# Side-chain changes in a minibinder against Paenibacillus GreAB

The starting design is a 72-residue minibinder that lays two helices, joined by a loop, against the transcription elongation factor GreAB from Paenibacillus. All structures and binding effects described here are predicted, and none is measured.

Target sequence: MNLSLTGSRHQLINQLVYFDEELHQFLELYFPSPTKSRTYTEERLQEYSEALTGLISEFSEELLHSKVLIGSKVQIRYLEDNESDTYSIVFPSKTDPSSNRISFLSPIGSHLLLGTREQTFTIQTPSGEYSVRIEDIRYMNAGDV

Starting design: MKKILSIEELEKKIKRYEKIIKIMREGIEKNPDFLEKDGPYGGGFLILLKEFEMLKEVLEKQKKEKKKEEKQ

The predicted pose of the binder on its target:
Amino acid sequence: MNLSLTGSRHQLINQLVYFDEELHQFLELYFPSPTKSRTYTEERLQEYSEALTGLISEFSEELLHSKVLIGSKVQIRYLEDNESDTYSIVFPSKTDPSSNRISFLSPIGSHLLLGTREQTFTIQTPSGEYSVRIEDIRYMNAGDV
Amino acid sequence: MKKILSIEELEKKIKRYEKIIKIMREGIEKNPDFLEKDGPYGGGFLILLKEFEMLKEVLEKQKKEKKKEEKQ
């Protein structure tokens, strides 16, 4: 029963509870200074929690795999060189990039959140840009707090 | 059950991280405020560097273990 639809729903509910109760402590741990990056992250996580609330209230297997969540496995393609890559999006304490597990706080992970299949996003910097397309999404229960 | 990437897969992932790190460093050189202004990149650069170091450590460990197996 480790990958059941009910188990996935409970994992997402645990994320909502965590962000409702522990967001301040989480932000202090990873963003101890009141920077624009901290404010941006707080706003993104509020947006994520709002999306989770809607998804959990009308929960289905189709919706579970429709958006990138903390716990999803995502196939992407870098458009500049047409190379593919795979990441599982996890909480920062569960980061293990040698097993494709990246934090939702990482540059790639944070941009992927709430993305949908075939969505393209472009990361722009003063020195250049790169573009990524989401090719597949599956929730793989990697979203434990 | 998570799978640890092979030596080839780790090398590919490391090269991808090097490209992204290069872009972010060059962005900082052109605009030192970049890390403070651009959300996930501004706040996530240190996380990216830590992930990069973790990849290199695992790759080095796997290469050493492969060398030991070839000598036995």

On the binder's first helix, Lys13, Arg16 and Lys19 pair with an acidic patch of target Asp81, Glu83 and Asp85, while Ile20 rests against target Ile108 and Tyr130. The connecting loop places Phe34 on target Thr125 and Pro126. The second helix covers the surface around target Pro97 and Pro107.

Each mutant is compared with the parent sequence, the best design so far, and its changes are kept only where stated.

## K37E, P40I and G43M

Predicted affinity rises with K37E, P40I and G43M, and this mutant becomes the parent sequence. Early in the second helix, Ile40 reaches target Tyr40 where proline had no stable contact, and Met43 lies against target Tyr30 and Phe31, a region glycine only grazed. Glu37, in the loop, brushes target Lys36. Covering aromatic surface probably helps, although the individual contributions cannot be separated.

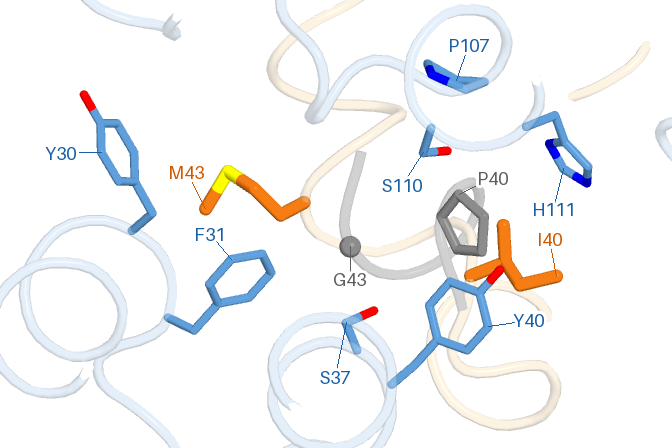
G43M and P40I beside target Tyr30, Phe31 and Tyr40, with old side chains gray, new ones orange and target residues blue. These views use one predicted model apiece and draw its polar contacts as dashes; the description keeps to bonds found in a majority of the models.

## M24R and L35E

M24R with L35E makes binding far less likely, by the model. Arg24 keeps methionine's contact with target Pro107, Glu35 only skims target Lys36, and binder Gly27 and Lys30 lose contacts with target Ser127 and Pro126. A charged group may be poorly accommodated beside the nonpolar proline ring.

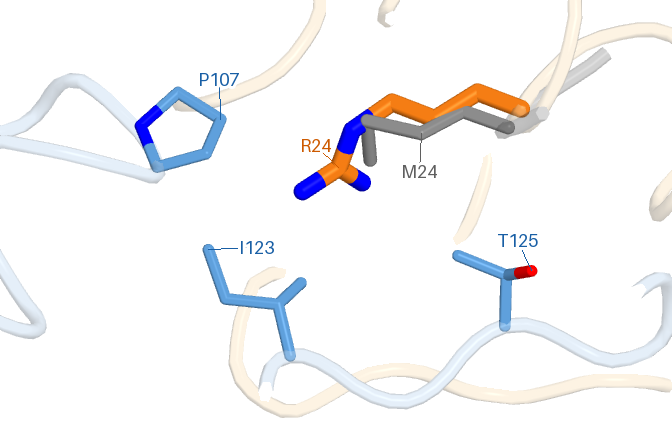
M24R near target Pro107, Ile123 and Thr125.

## I23L, F34L and L35K

Together, I23L, F34L and L35K lower predicted affinity. Leu23 reproduces isoleucine's contacts, and position 35 stays unengaged. Leu34 holds target Pro126 but gives up Thr125, while binder Gly27 and Lys30 again lose contacts, suggesting a looser hold on this target loop.

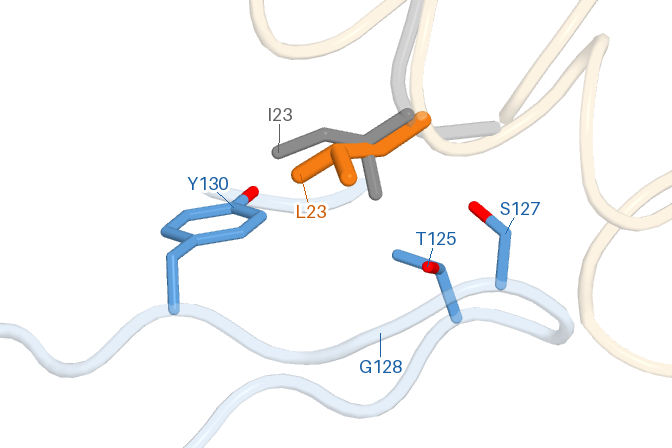
I23L beside target Thr125 and Ser127.

## I20L, I23L and L35P

The mutant carrying I20L, I23L and L35P is more likely to bind, by the model, and replaces the parent sequence. Leu20 extends from target Tyr130 to Ile108 and Ile123, and Leu23 now spreads along target Ser127 through Tyr130. Beside Pro35, binder Glu36 gains hydrogen bonds to target Ser37. Since I23L added no contacts earlier, its fit seems to depend on the accompanying changes.

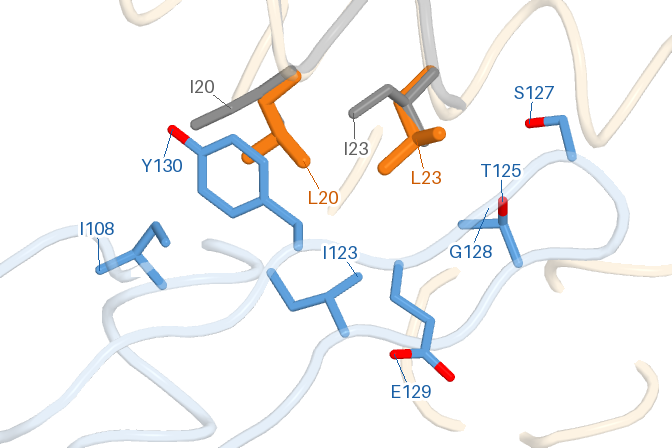
I20L and I23L among target Ile108, Ile123, Thr125 and Tyr130.

## E26Y, F34S and I47L

Predicted affinity falls sharply with E26Y, F34S and I47L. Tyr26 settles against target Ser127, but the small, polar Ser34 abandons target Thr125 and Pro126, and Leu47 keeps target Leu105 while losing Ser106. The lost packing plausibly outweighs the gain.

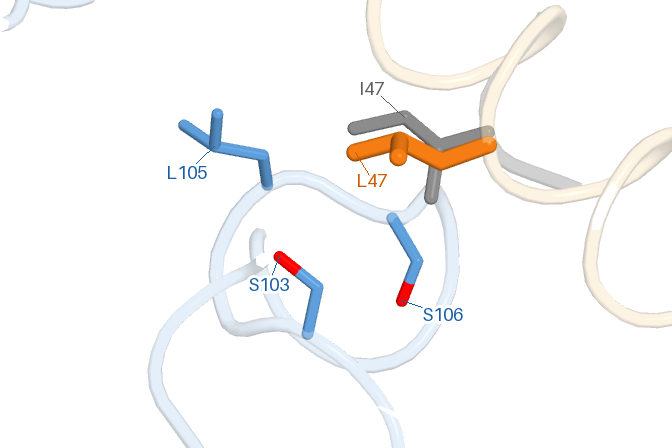
I47L near target Ser103, Leu105 and Ser106.

## F34V, I40V and L55A

F34V, I40V and L55A reduce the modelled likelihood of binding. All three shrink nonpolar side chains. Val34 leaves the target, Val40 shifts from target Tyr40 to Pro107 and His111, and Ala55 no longer reaches target Ser98. Binder Glu36 also loses its hydrogen bonds to target Ser37, and gains elsewhere apparently fail to compensate.

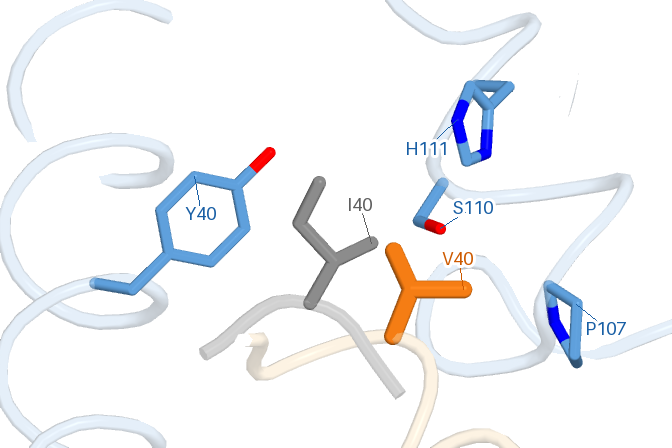
I40V with target Tyr40, Pro107 and His111.

## L5Y and L10S

With L5Y and L10S, predicted affinity falls. Near the binder's N terminus, Tyr5 hydrogen-bonds to the backbone of target Ser98 and Ser99, but loses leucine's backbone pairing with Ser98 and its packing against target Asn100. Ser10 withdraws from target Ser98, so the two leucines appear to fit this loop better.

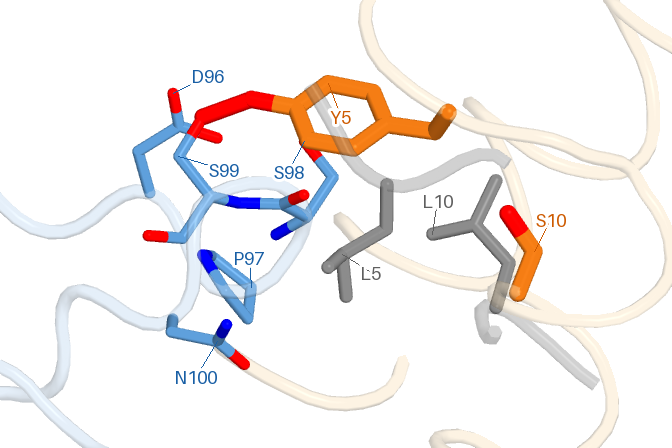
L5Y and L10S around target Ser98, Ser99 and Asn100.

## K2N, R16I and E51N

Binding becomes much less likely, by the model, with K2N, R16I and E51N. No reliable complex emerges, so only the old contacts offer clues. Lys2 paired with target Asp96, Arg16 with target Asp81 and Glu83, and Glu51 hydrogen-bonded to the backbone of target Ser103. Removing these dispersed polar anchors together may be too costly.

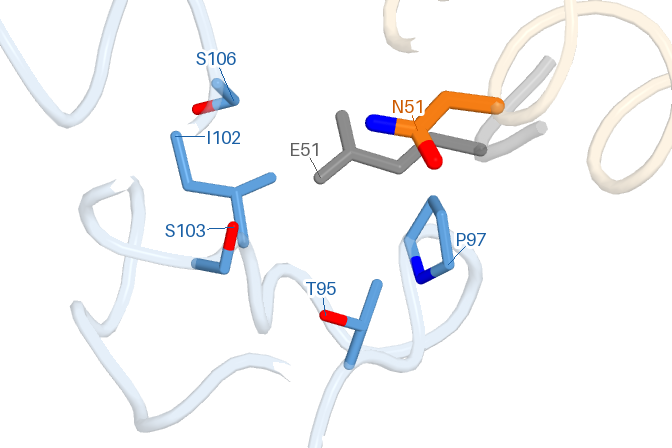
E51N near target Pro97, Ile102 and Ser103.

## L23H and E37H

L23H and E37H cause a large fall in predicted affinity. His23 adds a hydrogen bond to target Ser127 but forfeits leucine's broad packing, including target Thr125 and Tyr130. His37 loses a glancing contact with target Lys36. The added bond seems a poor substitute for nonpolar coverage.

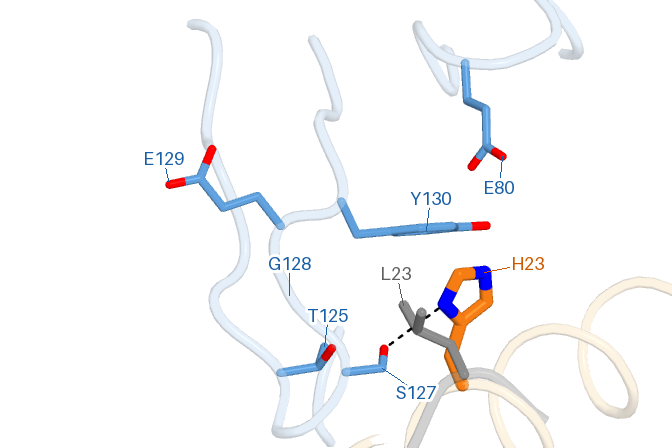
L23H beside target Thr125, Ser127 and Tyr130.

## L23A, F34V and M54D

Predicted affinity drops steeply for L23A, F34V and M54D. Ala23 retains only target Thr125, and Val34 disengages. On the second helix, Asp54 loses methionine's contact with target Thr95 and sets a charge against Pro97. Each change removes nonpolar surface, a likely cause of the decline.

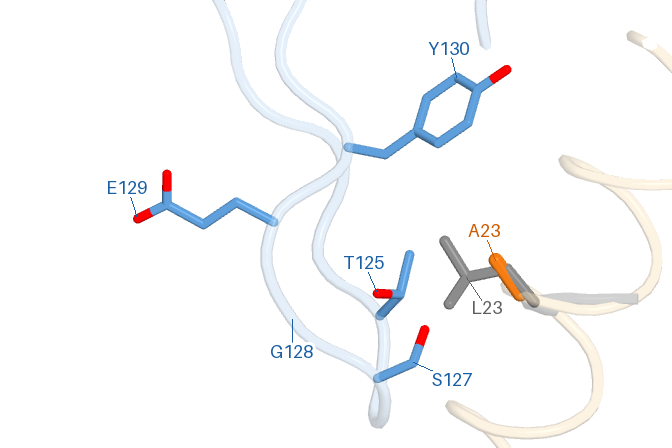
L23A with target Thr125 and Ser127 through Tyr130.

## K13E, E36Q and E37K

The combination of K13E, E36Q and E37K is far less likely to bind, by the model, and its placement is uncertain. Lys13 formed a salt bridge with target Asp85, and Glu37 lay near target Lys36, so both reversals could introduce repulsion. Gln36 might also disturb glutamate's hydrogen bonds to target Ser37.

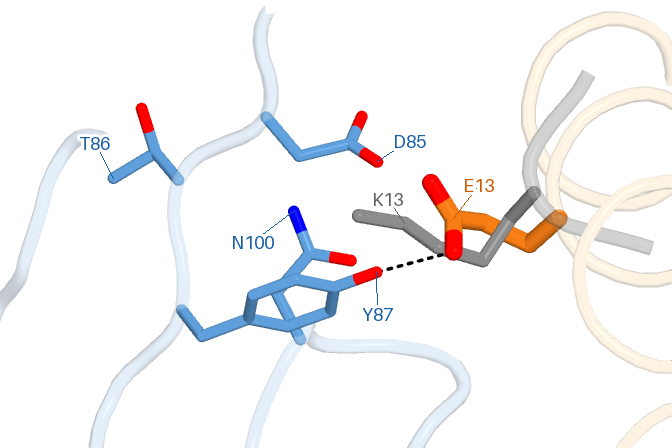
K13E near target Asp85, Tyr87 and Asn100.

## F34L and G39P

F34L and G39P raise predicted affinity, and both enter the parent sequence. Gly39 offered a backbone hydrogen bond to target Ser37, whereas Pro39 nestles against target Phe31, Ser37 and Tyr40 and may stiffen the start of the second helix. Binder Pro35 and Glu26 gain hydrogen bonds to target Ser37 and Ser127, respectively. Leu34 releases target Thr125 and Pro126, so phenylalanine's packing there is dispensable in this setting.

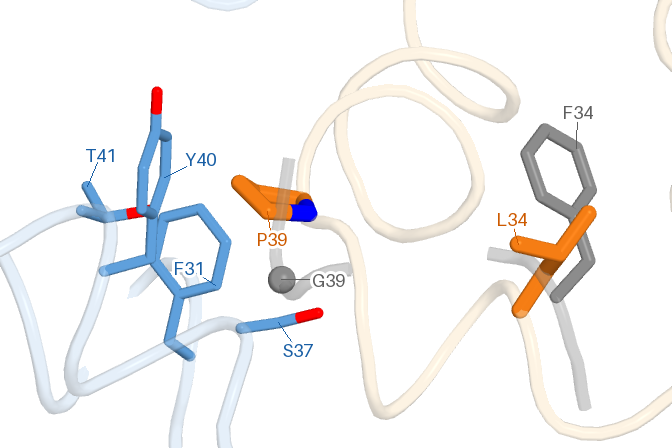
G39P and F34L near target Phe31, Ser37 and Tyr40, with the old binder superimposed on the new pose.

## L20M, E51F and L55W

Modelled affinity falls greatly with L20M, E51F and L55W, and no dependable binding arrangement is found. Glu51 and Leu55 both lay against target Pro97, where two bulky rings may not fit. Phe51 also lacks a hydrogen-bonding side chain, and Met20 could upset packing against target Ile108 and Tyr130.

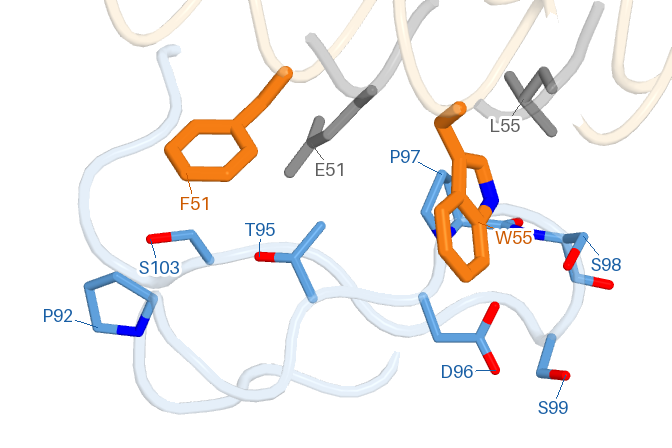
E51F and L55W near target Pro97 and Ser103, with the mutant superimposed on the earlier design's pose.

## L34H and D38Y

The loop changes L34H and D38Y make binding less likely, by the model. His34 has no lasting contact, and Tyr38 trades a backbone hydrogen bond to target Ser37 for packing against Pro126. Binder Pro35 and Glu36 also lose backbone bonds, suggesting that the loop is drawn away from target Lys36 and Ser37.

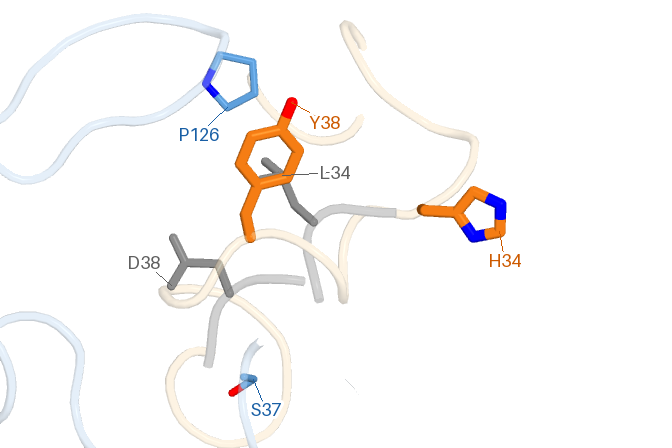
D38Y and L34H with target Ser37 and Pro126.

## I7L, K13L and L55I

Predicted affinity holds roughly steady with I7L, K13L and L55I. Position 7 remains off the interface, and Ile55 keeps target Pro97 but not Ser98. Leu13 still meets target Tyr87 while losing lysine's polar bonds. Binder Arg16 takes over the salt bridge to target Asp85, which may compensate.

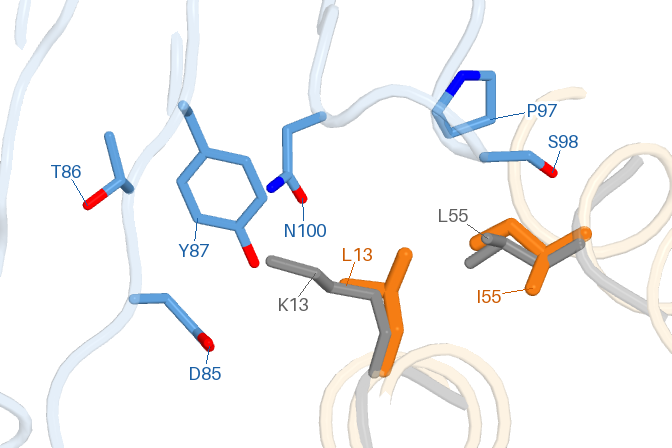
K13L and L55I near target Asp85, Tyr87 and Pro97.

## K3N and R16Q

K3N and R16Q leave predicted affinity essentially unchanged. Position 3 stays peripheral. Gln16 preserves packing against target Tyr78 and replaces the salt bridge to Asp81 with a hydrogen bond. Binder Lys19 now pairs with that aspartate, suggesting some redundancy among the positive charges.

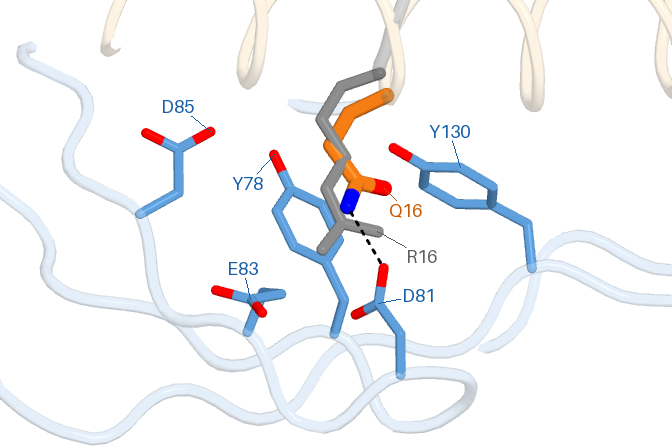
R16Q beside target Tyr78 and Asp81.

## M1Q, K12H and D38L

With M1Q, K12H and D38L, binding is about as likely as before, by the model. Positions 1 and 12 are marginal to the interface. Leu38 keeps the hydrogen bond to target Ser37, which uses the binder's backbone and so need not depend on aspartate.

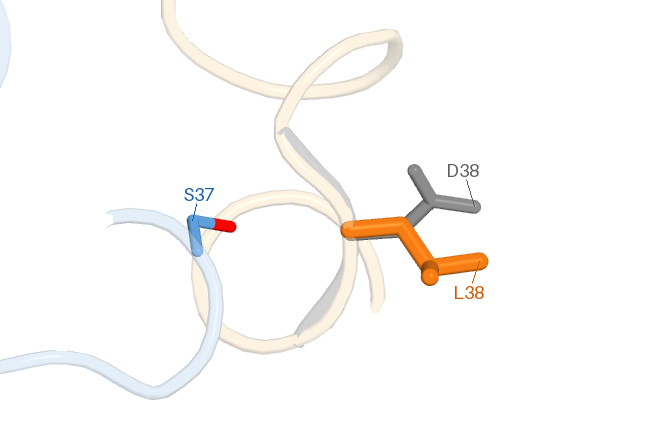
D38L beside target Ser37.

## L23T, P35F and P39Y

Predicted affinity declines with L23T, P35F and P39Y. Tyr39 extends proline's contacts to target Thr41, Leu105 and Ser110. However, Thr23 retains only target Thr125, Phe35 loses the backbone bond to target Ser37, and binder Glu36 sheds contacts too. These losses appear to outweigh the tyrosine's wider reach.

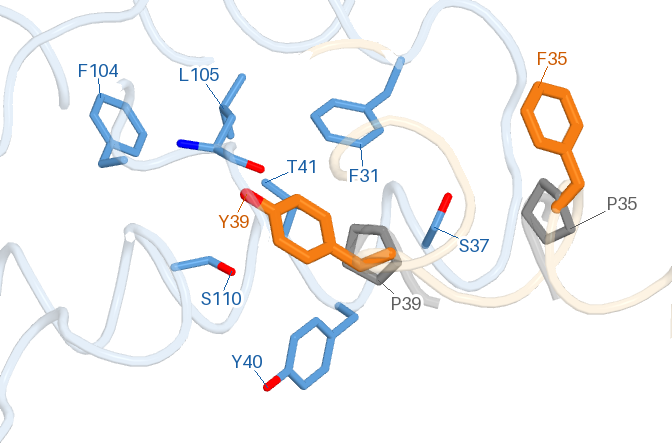
P39Y and P35F near target Phe31, Ser37, Tyr40 and Leu105.

## The resulting design and what the target favors

The best design is the mutant that introduces F34L and G39P, which also inherits I20L, I23L, L35P, K37E, P40I and G43M. Its predicted affinity is far above that of the starting design, and its interface is modelled with confidence.

Final sequence: MKKILSIEELEKKIKRYEKLIKLMREGIEKNPDLPEEDPIYGMGFLILLKEFEMLKEVLEKQKKEKKKEEKQ

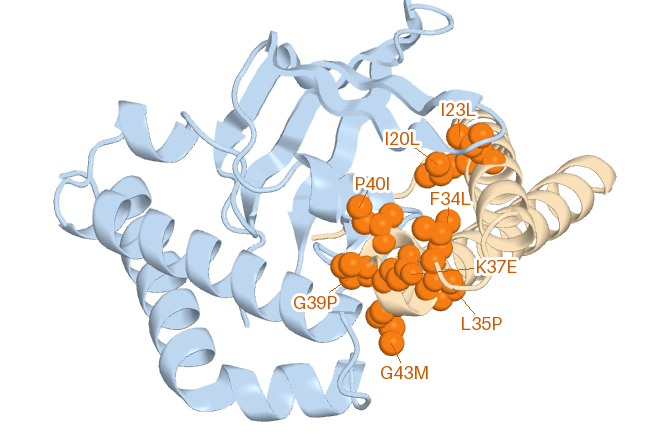
The final complex, with the target pale blue, the binder pale orange and side chains that differ from the start as orange spheres.

Because changes were made in groups, preferences at single positions remain inferences. The predictions favor medium-sized nonpolar side chains across the interface: leucines at binder positions 20 and 23 against target Tyr130, Met24, Ile40 and Leu48 around target Pro107, Ile47 on target Leu105, and Met54 and Leu55 on target Pro97. They also favor Pro39 and Met43 over the target's aromatic patch of Tyr30, Phe31 and Tyr40, preceded by a loop whose backbone bonds to target Ser37.

Among polar contacts, the favored design keeps binder Glu51 at the backbone of target Ser103 and positive charge facing the acidic patch, although either Lys13 or Arg16 can be neutral when a neighbor steps in. The predictions disfavor combinations that reverse charge there, put small or polar residues at binder position 23, introduce charge at 24 or 54, or crowd 51 and 55 with large rings.